# Designing a nanobody against a ribonuclease P protein

The target is the protein component of ribonuclease P from Bacteroidota. The site considered here is a helical surface mixing hydrophobic and charged side chains.

Target sequence: MAVAMQTFRKNERLCSATEIDRLFREGKTLFRHPLKLIWLPAAWEGPPVVKVIISVPKRNFRHAVSRNRIRRMIRECYRKNKWILSEGLGDQKCTLGLVFSGKEIPQYIKLEPIIIQLFRRLIQEHEKAAG

Starting nanobody: QVQLVESGGGSVQAGGSLRLSCAASGTTYGIFAMGWFRQAPGKEREGVAALSDISGKTYYADSVKGRFTVSLDNAKNTVYLQMNSLKPEDTALYYCAAGDGKLEYWDDPKDYNYWGQGTQVTVSA

Predicted complex (target, then binder):
Amino acid sequence: MAVAMQTFRKNERLCSATEIDRLFREGKTLFRHPLKLIWLPAAWEGPPVVKVIISVPKRNFRHAVSRNRIRRMIRECYRKNKWILSEGLGDQKCTLGLVFSGKEIPQYIKLEPIIIQLFRRLIQEHEKAAG
Amino acid sequence: QVQLVESGGGSVQAGGSLRLSCAASGTTYGIFAMGWFRQAPGKEREGVAALSDISGKTYYADSVKGRFTVSLDNAKNTVYLQMNSLKPEDTALYYCAAGDGKLEYWDDPKDYNYWGQGTQVTVSA
Repeated sequence: MAVAMQTFRKNERLCSATEIDRLFREGKTLFRHPLKLIWLPAAWEGPPVVKVIISVPKRNFRHAVSRNRIRRMIRECYRKNKWILSEGLGDQKCTLGLVFSGKEIPQYIKLEPIIIQLFRRLIQEHEKAAG
Repeated sequence: QVQLVESGGGSVQAGGSLRLSCAASGTTYGIFAMGWFRQAPGKEREGVAALSDISGKTYYADSVKGRFTVSLDNAKNTVYLQMNSLKPEDTALYYCAAGDGKLEYWDDPKDYNYWGQGTQVTVSA
């Protein structure tokens, strides 16, 4: 199996306050415990295909170390599996939110299947809208 | 972790049709591609058709284009190969294969991690 480059560059991060607000107001939501995925079709010039924000609410994890640990896990799952979105979305770009909704620090091996299945669902919803 | 079971093989006259099925079971969430390969006696295994479960893109060997169609069930557990206008040179053992990564070379067996046992297709003149 050939492995695509597994990077996570600064331009792949959704940083615009306006676009983040729009994503959370207008985006479609998919849920698979302990992750919530929000996505909204978008347009911009050049790469990347996806701009992503990863959020771990303070409400369930008061210590920044714990939130950063969860955030790093989600980022690693994203980095490894984002090729799925690039392949499935084709020419369509989107903004993406990954929100951790669990109350316990997850195991990576249990988190990765969940993110893969959420990505598959996103692509299926995209294909239905296009088709 | 993933098991593939082919069915639908058999004997037909030239010009006939057969539909092969490949049922996948196990941890299928990580299967992103399905392919059909065939091997005739004395020949190397060759790619026949494949499908990306991610992009929906299909691939065919030149020798089967227009005659064979690969498709996937909505549940994504079963891939089909509809074989029409069969010719004696289509006679072979047909294998289903599944890949757990990005499909780089659809007709390269190394892109596929799981294989079925094979089902025989025999086309008589």

All structures and binding outcomes here are computed predictions, not laboratory measurements. Mutations are always in the binder, numbered sequentially rather than by an antibody scheme. Each candidate is built on and compared with the current lead, initially the starting nanobody, which has no reliable placement on the target.

## Tyr29 to Leu

Problem: CDR1 trades an aromatic side chain for an aliphatic one. Which way does predicted binding move, if at all?

Solution: Downward. Neither design docks reliably, so contacts cannot explain the decline.

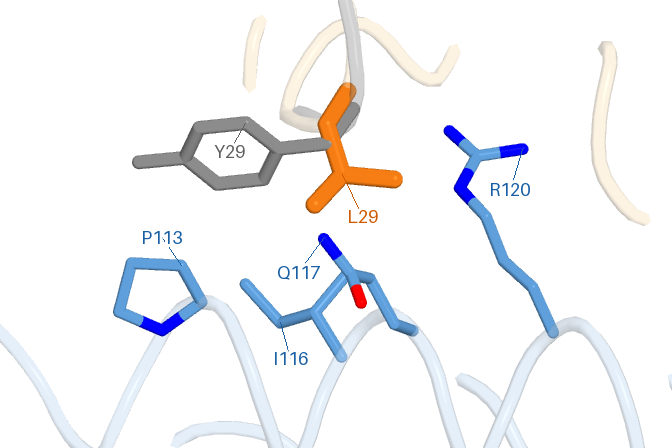
Tyr29 to Leu, old side chain gray and new orange, with target Pro113, Ile116, Gln117 and Arg120 in blue. Throughout, dashed lines are the polar contacts of just the one model drawn; some don't hold up in repeat predictions, and the text doesn't count them.

## Glu104 to Arg

Problem: Would this CDR3 charge reversal leave predicted binding unaffected?

Solution: No, it would drop. The placement stays uncertain, as does the cause.

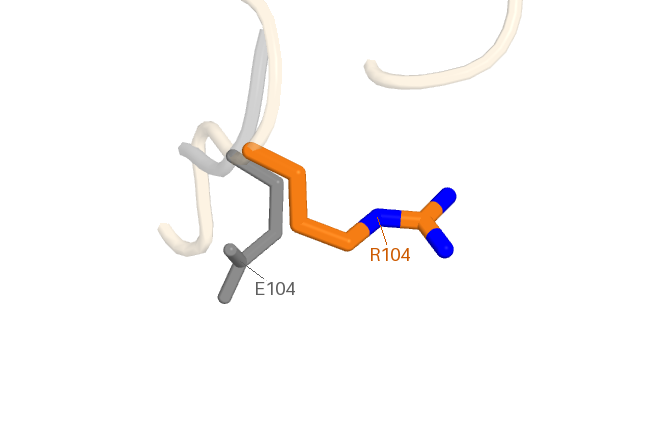
Glu104 to Arg, superimposed, with no target residue close enough to draw.

## Tyr29 to Ile and Phe32 to Leu

Problem: CDR1 exchanges two rings for branched chains. Is this candidate predicted to bind worse than the current lead?

Solution: Yes, worse. Without a dependable pose or separate tests, neither mutation can be blamed.

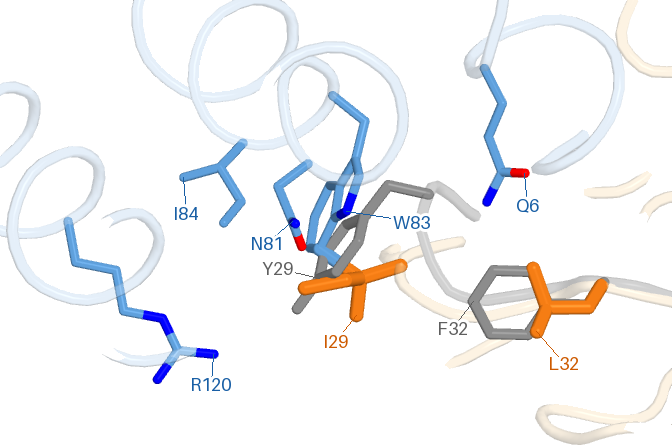
Tyr29 to Ile and Phe32 to Leu, superimposed, near target Trp83, Ile84 and Arg120.

## Tyr112 to Trp

Problem: A CDR3 aromatic grows larger. In which direction does modelled binding change?

Solution: It deteriorates, with no trustworthy interface to show why.

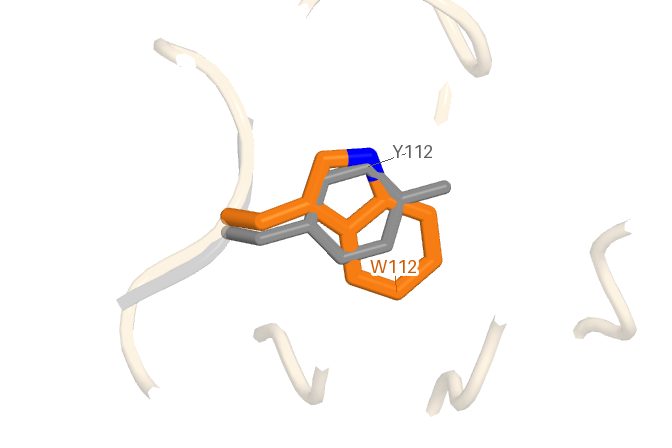
Tyr112 to Trp, superimposed, with no target residue in drawing range.

## Tyr29 to Leu and Asp53 to Thr

Problem: Leucine returns, while CDR2 gives up a negative charge. Is predicted binding unaffected?

Solution: No, it rises greatly, and this candidate becomes the current lead. A clear pose emerges, with Leu29 nestling against target Pro113, Ile116 and Gln117. The backbones of Leu29 and Thr53 both hydrogen-bond to target Arg120.

Since leucine alone fares worse, Thr53 makes the difference in this pairing, though it is never tried without Leu29. Its bond uses the backbone, so threonine may help by shaping the loop or by removing a charge near target Glu87.

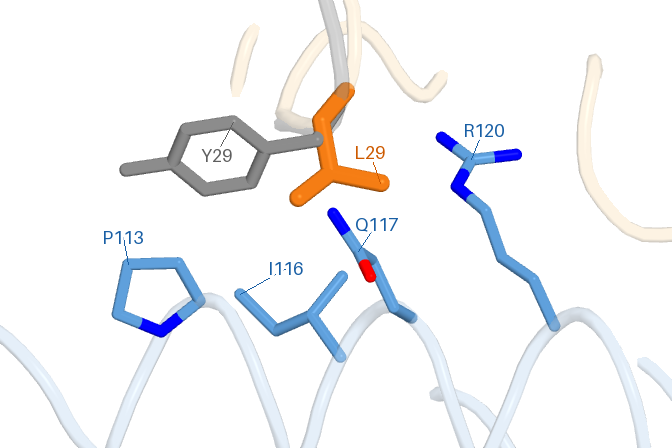
Tyr29 to Leu beside target Pro113, Ile116, Gln117 and Arg120.

## Thr28 to Ile, Phe32 to Tyr and Thr53 to Ser

Problem: Thr28 grazes target Arg120, Thr53 hydrogen-bonds to it, and Phe32 lies against target Trp83, Ile84, Ile116 and Arg120. Is this candidate a worse predicted binder?

Solution: Yes, far worse, and its placement becomes uncertain. Tyrosine's hydroxyl may sit poorly in that largely hydrophobic patch, though either other mutation could contribute.

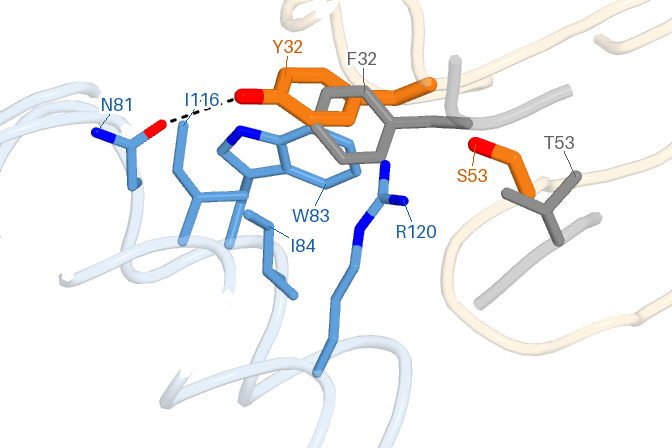
Phe32 to Tyr and Thr53 to Ser near target Trp83, Ile84, Ile116 and Arg120.

## Ile31 to Leu, Phe32 to Met and Lys102 to Leu

Problem: Ile31's backbone bonds to target Arg120, Phe32 covers the hydrophobic patch, and Lys102 in CDR3 rests on target Trp83. Which way does predicted binding go?

Solution: Sharply downward, with no reliable pose. All three replacements are nonpolar, suggesting that hydrophobicity alone is insufficient, but their effects cannot be separated.

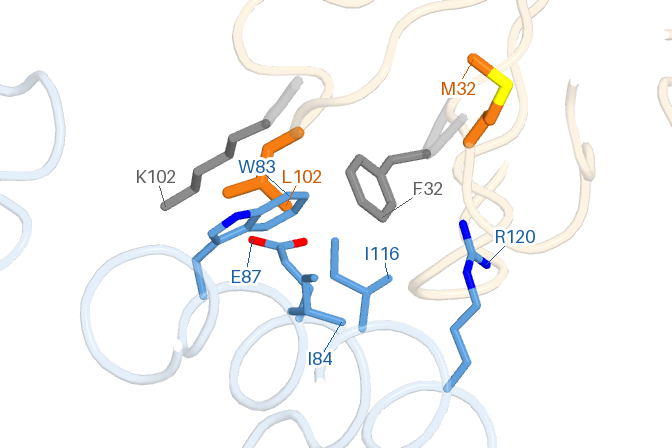
Lys102 to Leu and Phe32 to Met, overlaid on the earlier pose, with target Trp83, Ile84 and Ile116.

## Ile54 to Met

Problem: Ile54 in CDR2 presses against target Trp83, Ile84 and Glu87. Would methionine leave computed binding unchanged?

Solution: No, it would fall steeply, and the docking becomes unreliable. This lone mutation suggests that compact, branched isoleucine fits better than a longer, flexible chain.

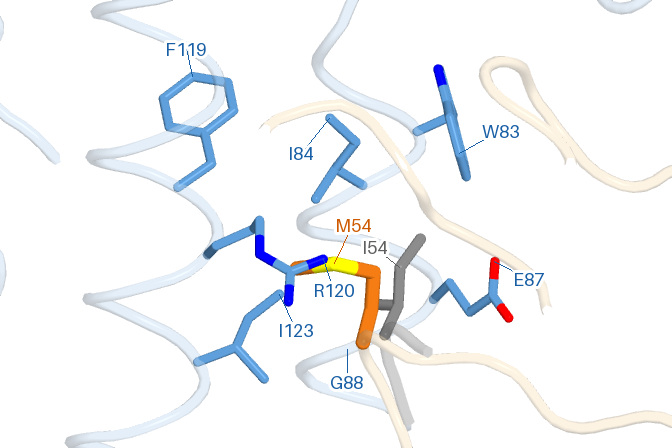
Ile54 to Met among target Trp83, Ile84, Glu87, Arg120 and Ile123.

## Leu29 to Arg and Ile54 to Arg

Problem: Leu29 meets the target around Ile116, and Ile54 meets it around Ile84. Is predicted binding worse with two arginines?

Solution: Yes, much worse, with no settled placement. Burying charges on these hydrophobic surfaces near target Arg120 is probably costly, though neither mutation is isolated.

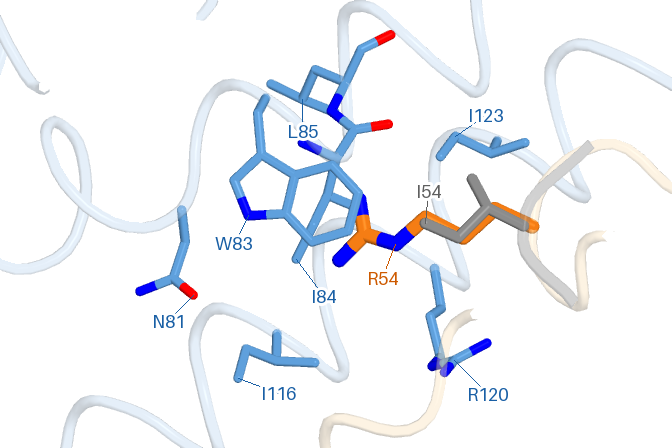
Ile54 to Arg, overlaid on the earlier pose, with target Trp83, Ile84 and Arg120.

## Ile31 to Tyr

Problem: Ile31 in CDR1 holds target Arg120 through its backbone. In which direction does tyrosine shift expected binding?

Solution: Far downward, leaving the pose in doubt. Tyrosine has the same backbone atoms, so the contact alone does not explain this. Its bulky ring may distort the loop.

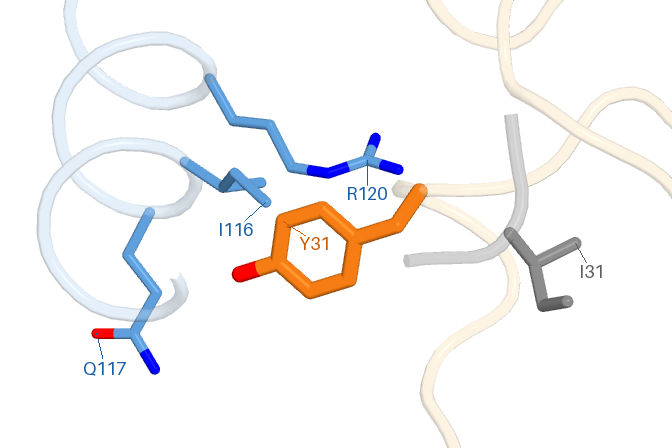
Ile31 to Tyr, overlaid on the earlier pose, with target Ile116, Gln117 and Arg120.

## Ile54 to Gly

Problem: Glycine replaces the residue touching target Trp83, Ile84 and Glu87. Is modelled binding unaffected?

Solution: No, it drops heavily, and no dependable pose remains. Glycine offers no side chain and more flexibility. Together with methionine and arginine, it suggests that this position needs isoleucine's shape.

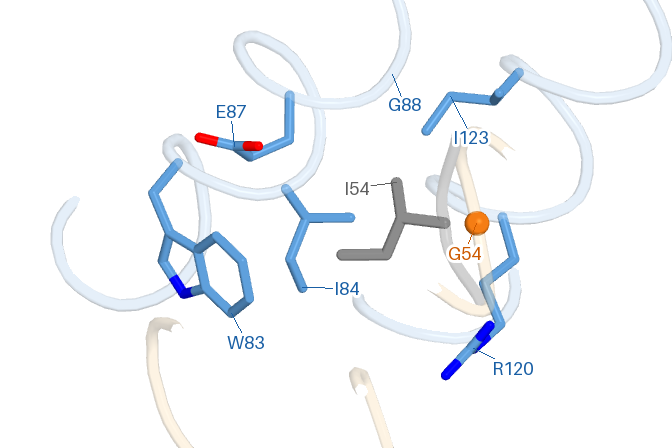
Ile54 to Gly, overlaid on the earlier pose, with target Trp83, Ile84 and Glu87.

## Leu29 to Asp and Phe32 to Asp

Problem: Both CDR1 side chains lean on target Ile116 and its neighbors. Is the acidic candidate predicted to bind worse?

Solution: Yes, by a wide margin, and it cannot be placed reliably. Despite target Arg120 nearby, short charged groups probably cannot replace the hydrophobic packing.

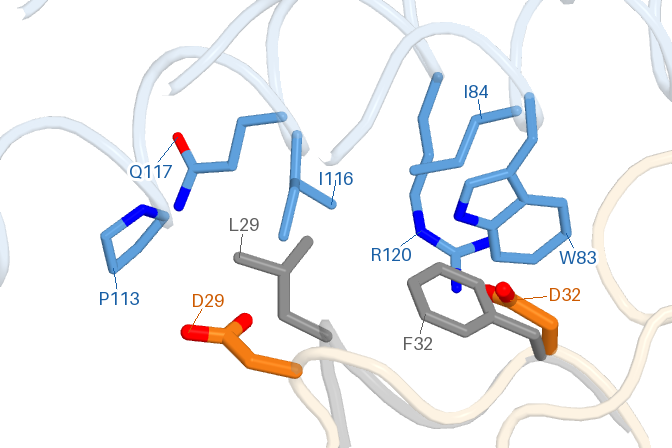
Leu29 to Asp and Phe32 to Asp, overlaid on the earlier pose, with target Trp83, Ile116 and Arg120.

## Gly56 to Lys, Glu104 to Arg and Tyr105 to Arg

Problem: None of these CDR2 and CDR3 residues touches the target consistently. Which way does predicted binding move?

Solution: Upward, and all three mutations join the current lead. Lys56 only brushes target Glu127, and neither arginine makes a lasting contact. Binder Ile54 exchanges its packing against target Trp83 for Arg120.

That shift or the added positive charge may help, but the contacts single out no mutation. Arg104 alone fares worse in the starting nanobody, so extra positive charge is no general remedy.

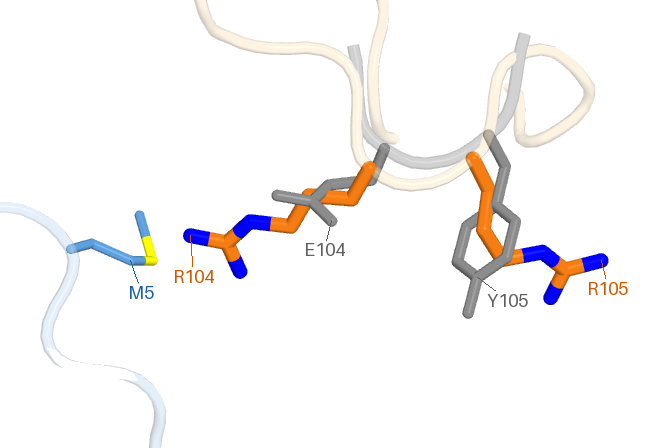
Glu104 to Arg and Tyr105 to Arg with target Met5.

## Phe32 to Arg, Thr53 to Ile and Arg104 to Val

Problem: Phe32 covers the hydrophobic patch, Thr53 now just skims target Arg120, and Arg104 has no steady partner. Would predicted binding stay the same?

Solution: No, it would fall sharply, with the pose unresolved. Replacing a packed ring with a charge is a plausible cause, although untested alone.

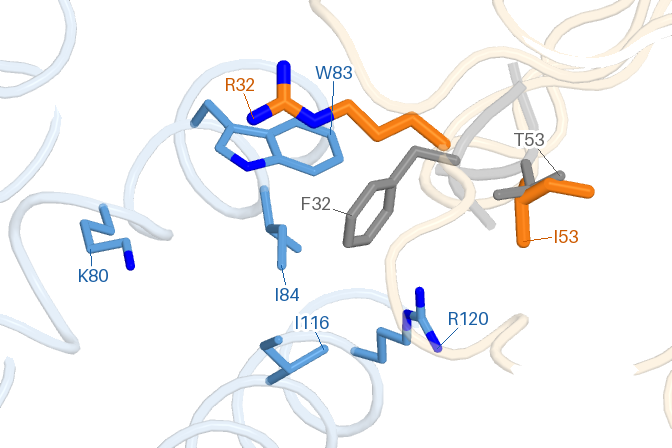
Phe32 to Arg and Thr53 to Ile near target Trp83, Ile84, Ile116 and Arg120.

## Thr53 to Asp and Lys102 to Glu

Problem: Thr53 lightly touches target Arg120, and Lys102 lies against target Trp83. Is computed binding worse with acids here?

Solution: Yes, far worse, without a credible placement. This fits the uncertain docking of every earlier design carrying Asp53, but losing lysine's contact with the tryptophan ring could also matter.

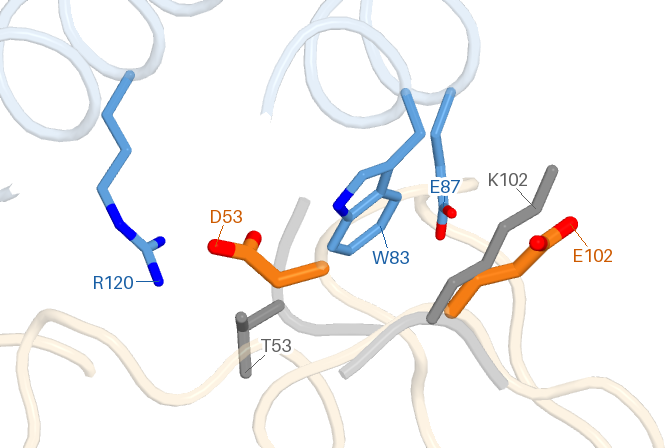
Lys102 to Glu and Thr53 to Asp, overlaid on the earlier pose, with target Trp83, Glu87 and Arg120.

## Thr28 to Ile and Gly101 to Ser

Problem: Thr28 in CDR1 grazes target Arg120, and Gly101 in CDR3 grazes target Trp83. In which direction does predicted binding change?

Solution: Neither, to any clear degree, so the current lead stays. Both replacements keep the same faint contacts, suggesting tolerant positions at the rim.

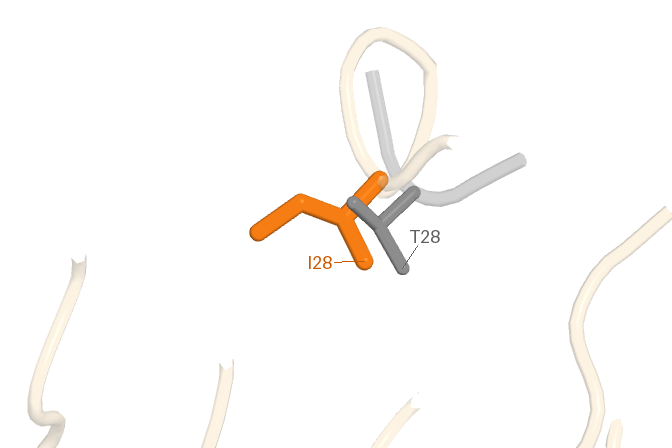
Thr28 to Ile, with no target residue near enough to draw.

## Leu29 to Ile and Phe32 to Trp

Problem: Leu29 fits against target Pro113, Ile116 and Gln117, with Phe32 on the adjoining patch. Do these related side chains leave expected binding unaffected?

Solution: No, it drops greatly, and the docking turns uncertain. Altered branching or a larger ring may upset a close fit.

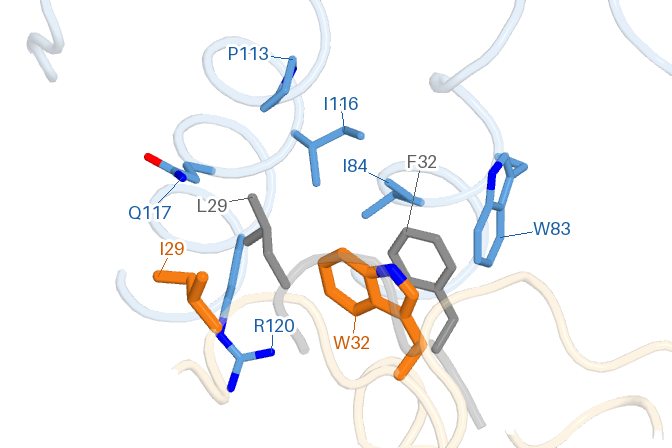
Phe32 to Trp and Leu29 to Ile near target Trp83, Pro113, Ile116 and Arg120.

## Gly30 to Lys

Problem: Gly30 in CDR1 has no consistent target contact. Is the lysine candidate predicted to bind worse than the current lead?

Solution: No, better, and it takes the lead. Lys30 forms a salt bridge with target Glu112 and rests against target Ile116. Its charged tip and hydrocarbon stem probably both contribute.

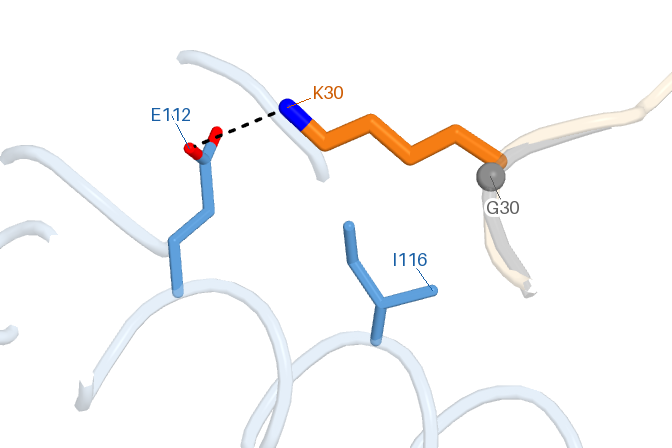
Gly30 to Lys with target Glu112 and Ile116.

## What this target wants

The best design carries Tyr29 to Leu, Gly30 to Lys, Asp53 to Thr, Gly56 to Lys, Glu104 to Arg and Tyr105 to Arg. It has a confidently modelled interface and is predicted to bind far better than the start.

Final sequence: QVQLVESGGGSVQAGGSLRLSCAASGTTLKIFAMGWFRQAPGKEREGVAALSTISKKTYYADSVKGRFTVSLDNAKNTVYLQMNSLKPEDTALYYCAAGDGKLRRWDDPKDYNYWGQGTQVTVSA

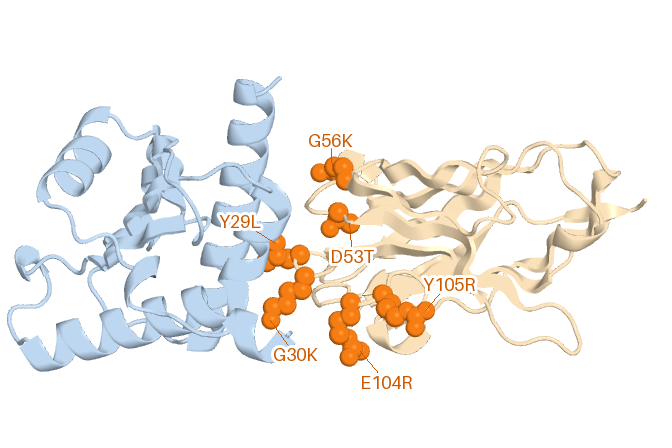
The final complex, target pale blue and binder pale orange, with side chains that differ from the start as orange spheres.

The predictions favor closely fitted hydrophobic side chains: binder Leu29 against target Pro113 and Ile116, Phe32 over target Trp83, Ile84 and Ile116, and Ile54 against target Ile84, Glu87 and Arg120. They also favor a CDR1 shape that presents the backbones of Leu29 and Ile31 to target Arg120.

Around this core, binder Lys30 pairs with target Glu112, and binder Lys102 lies on target Trp83. Small polar residues meet target Glu87, binder Ser52 by a hydrogen bond and Ser55 by packing. Threonine is preferred at binder position 53.

The predictions disfavor methionine or glycine at binder position 54 and tyrosine at 31. Combined mutations also argue against charges at 29, 32 or 54, aspartate at 53, and even conservative replacements for Phe32. They favor preserving this core while adding contacts at its edge.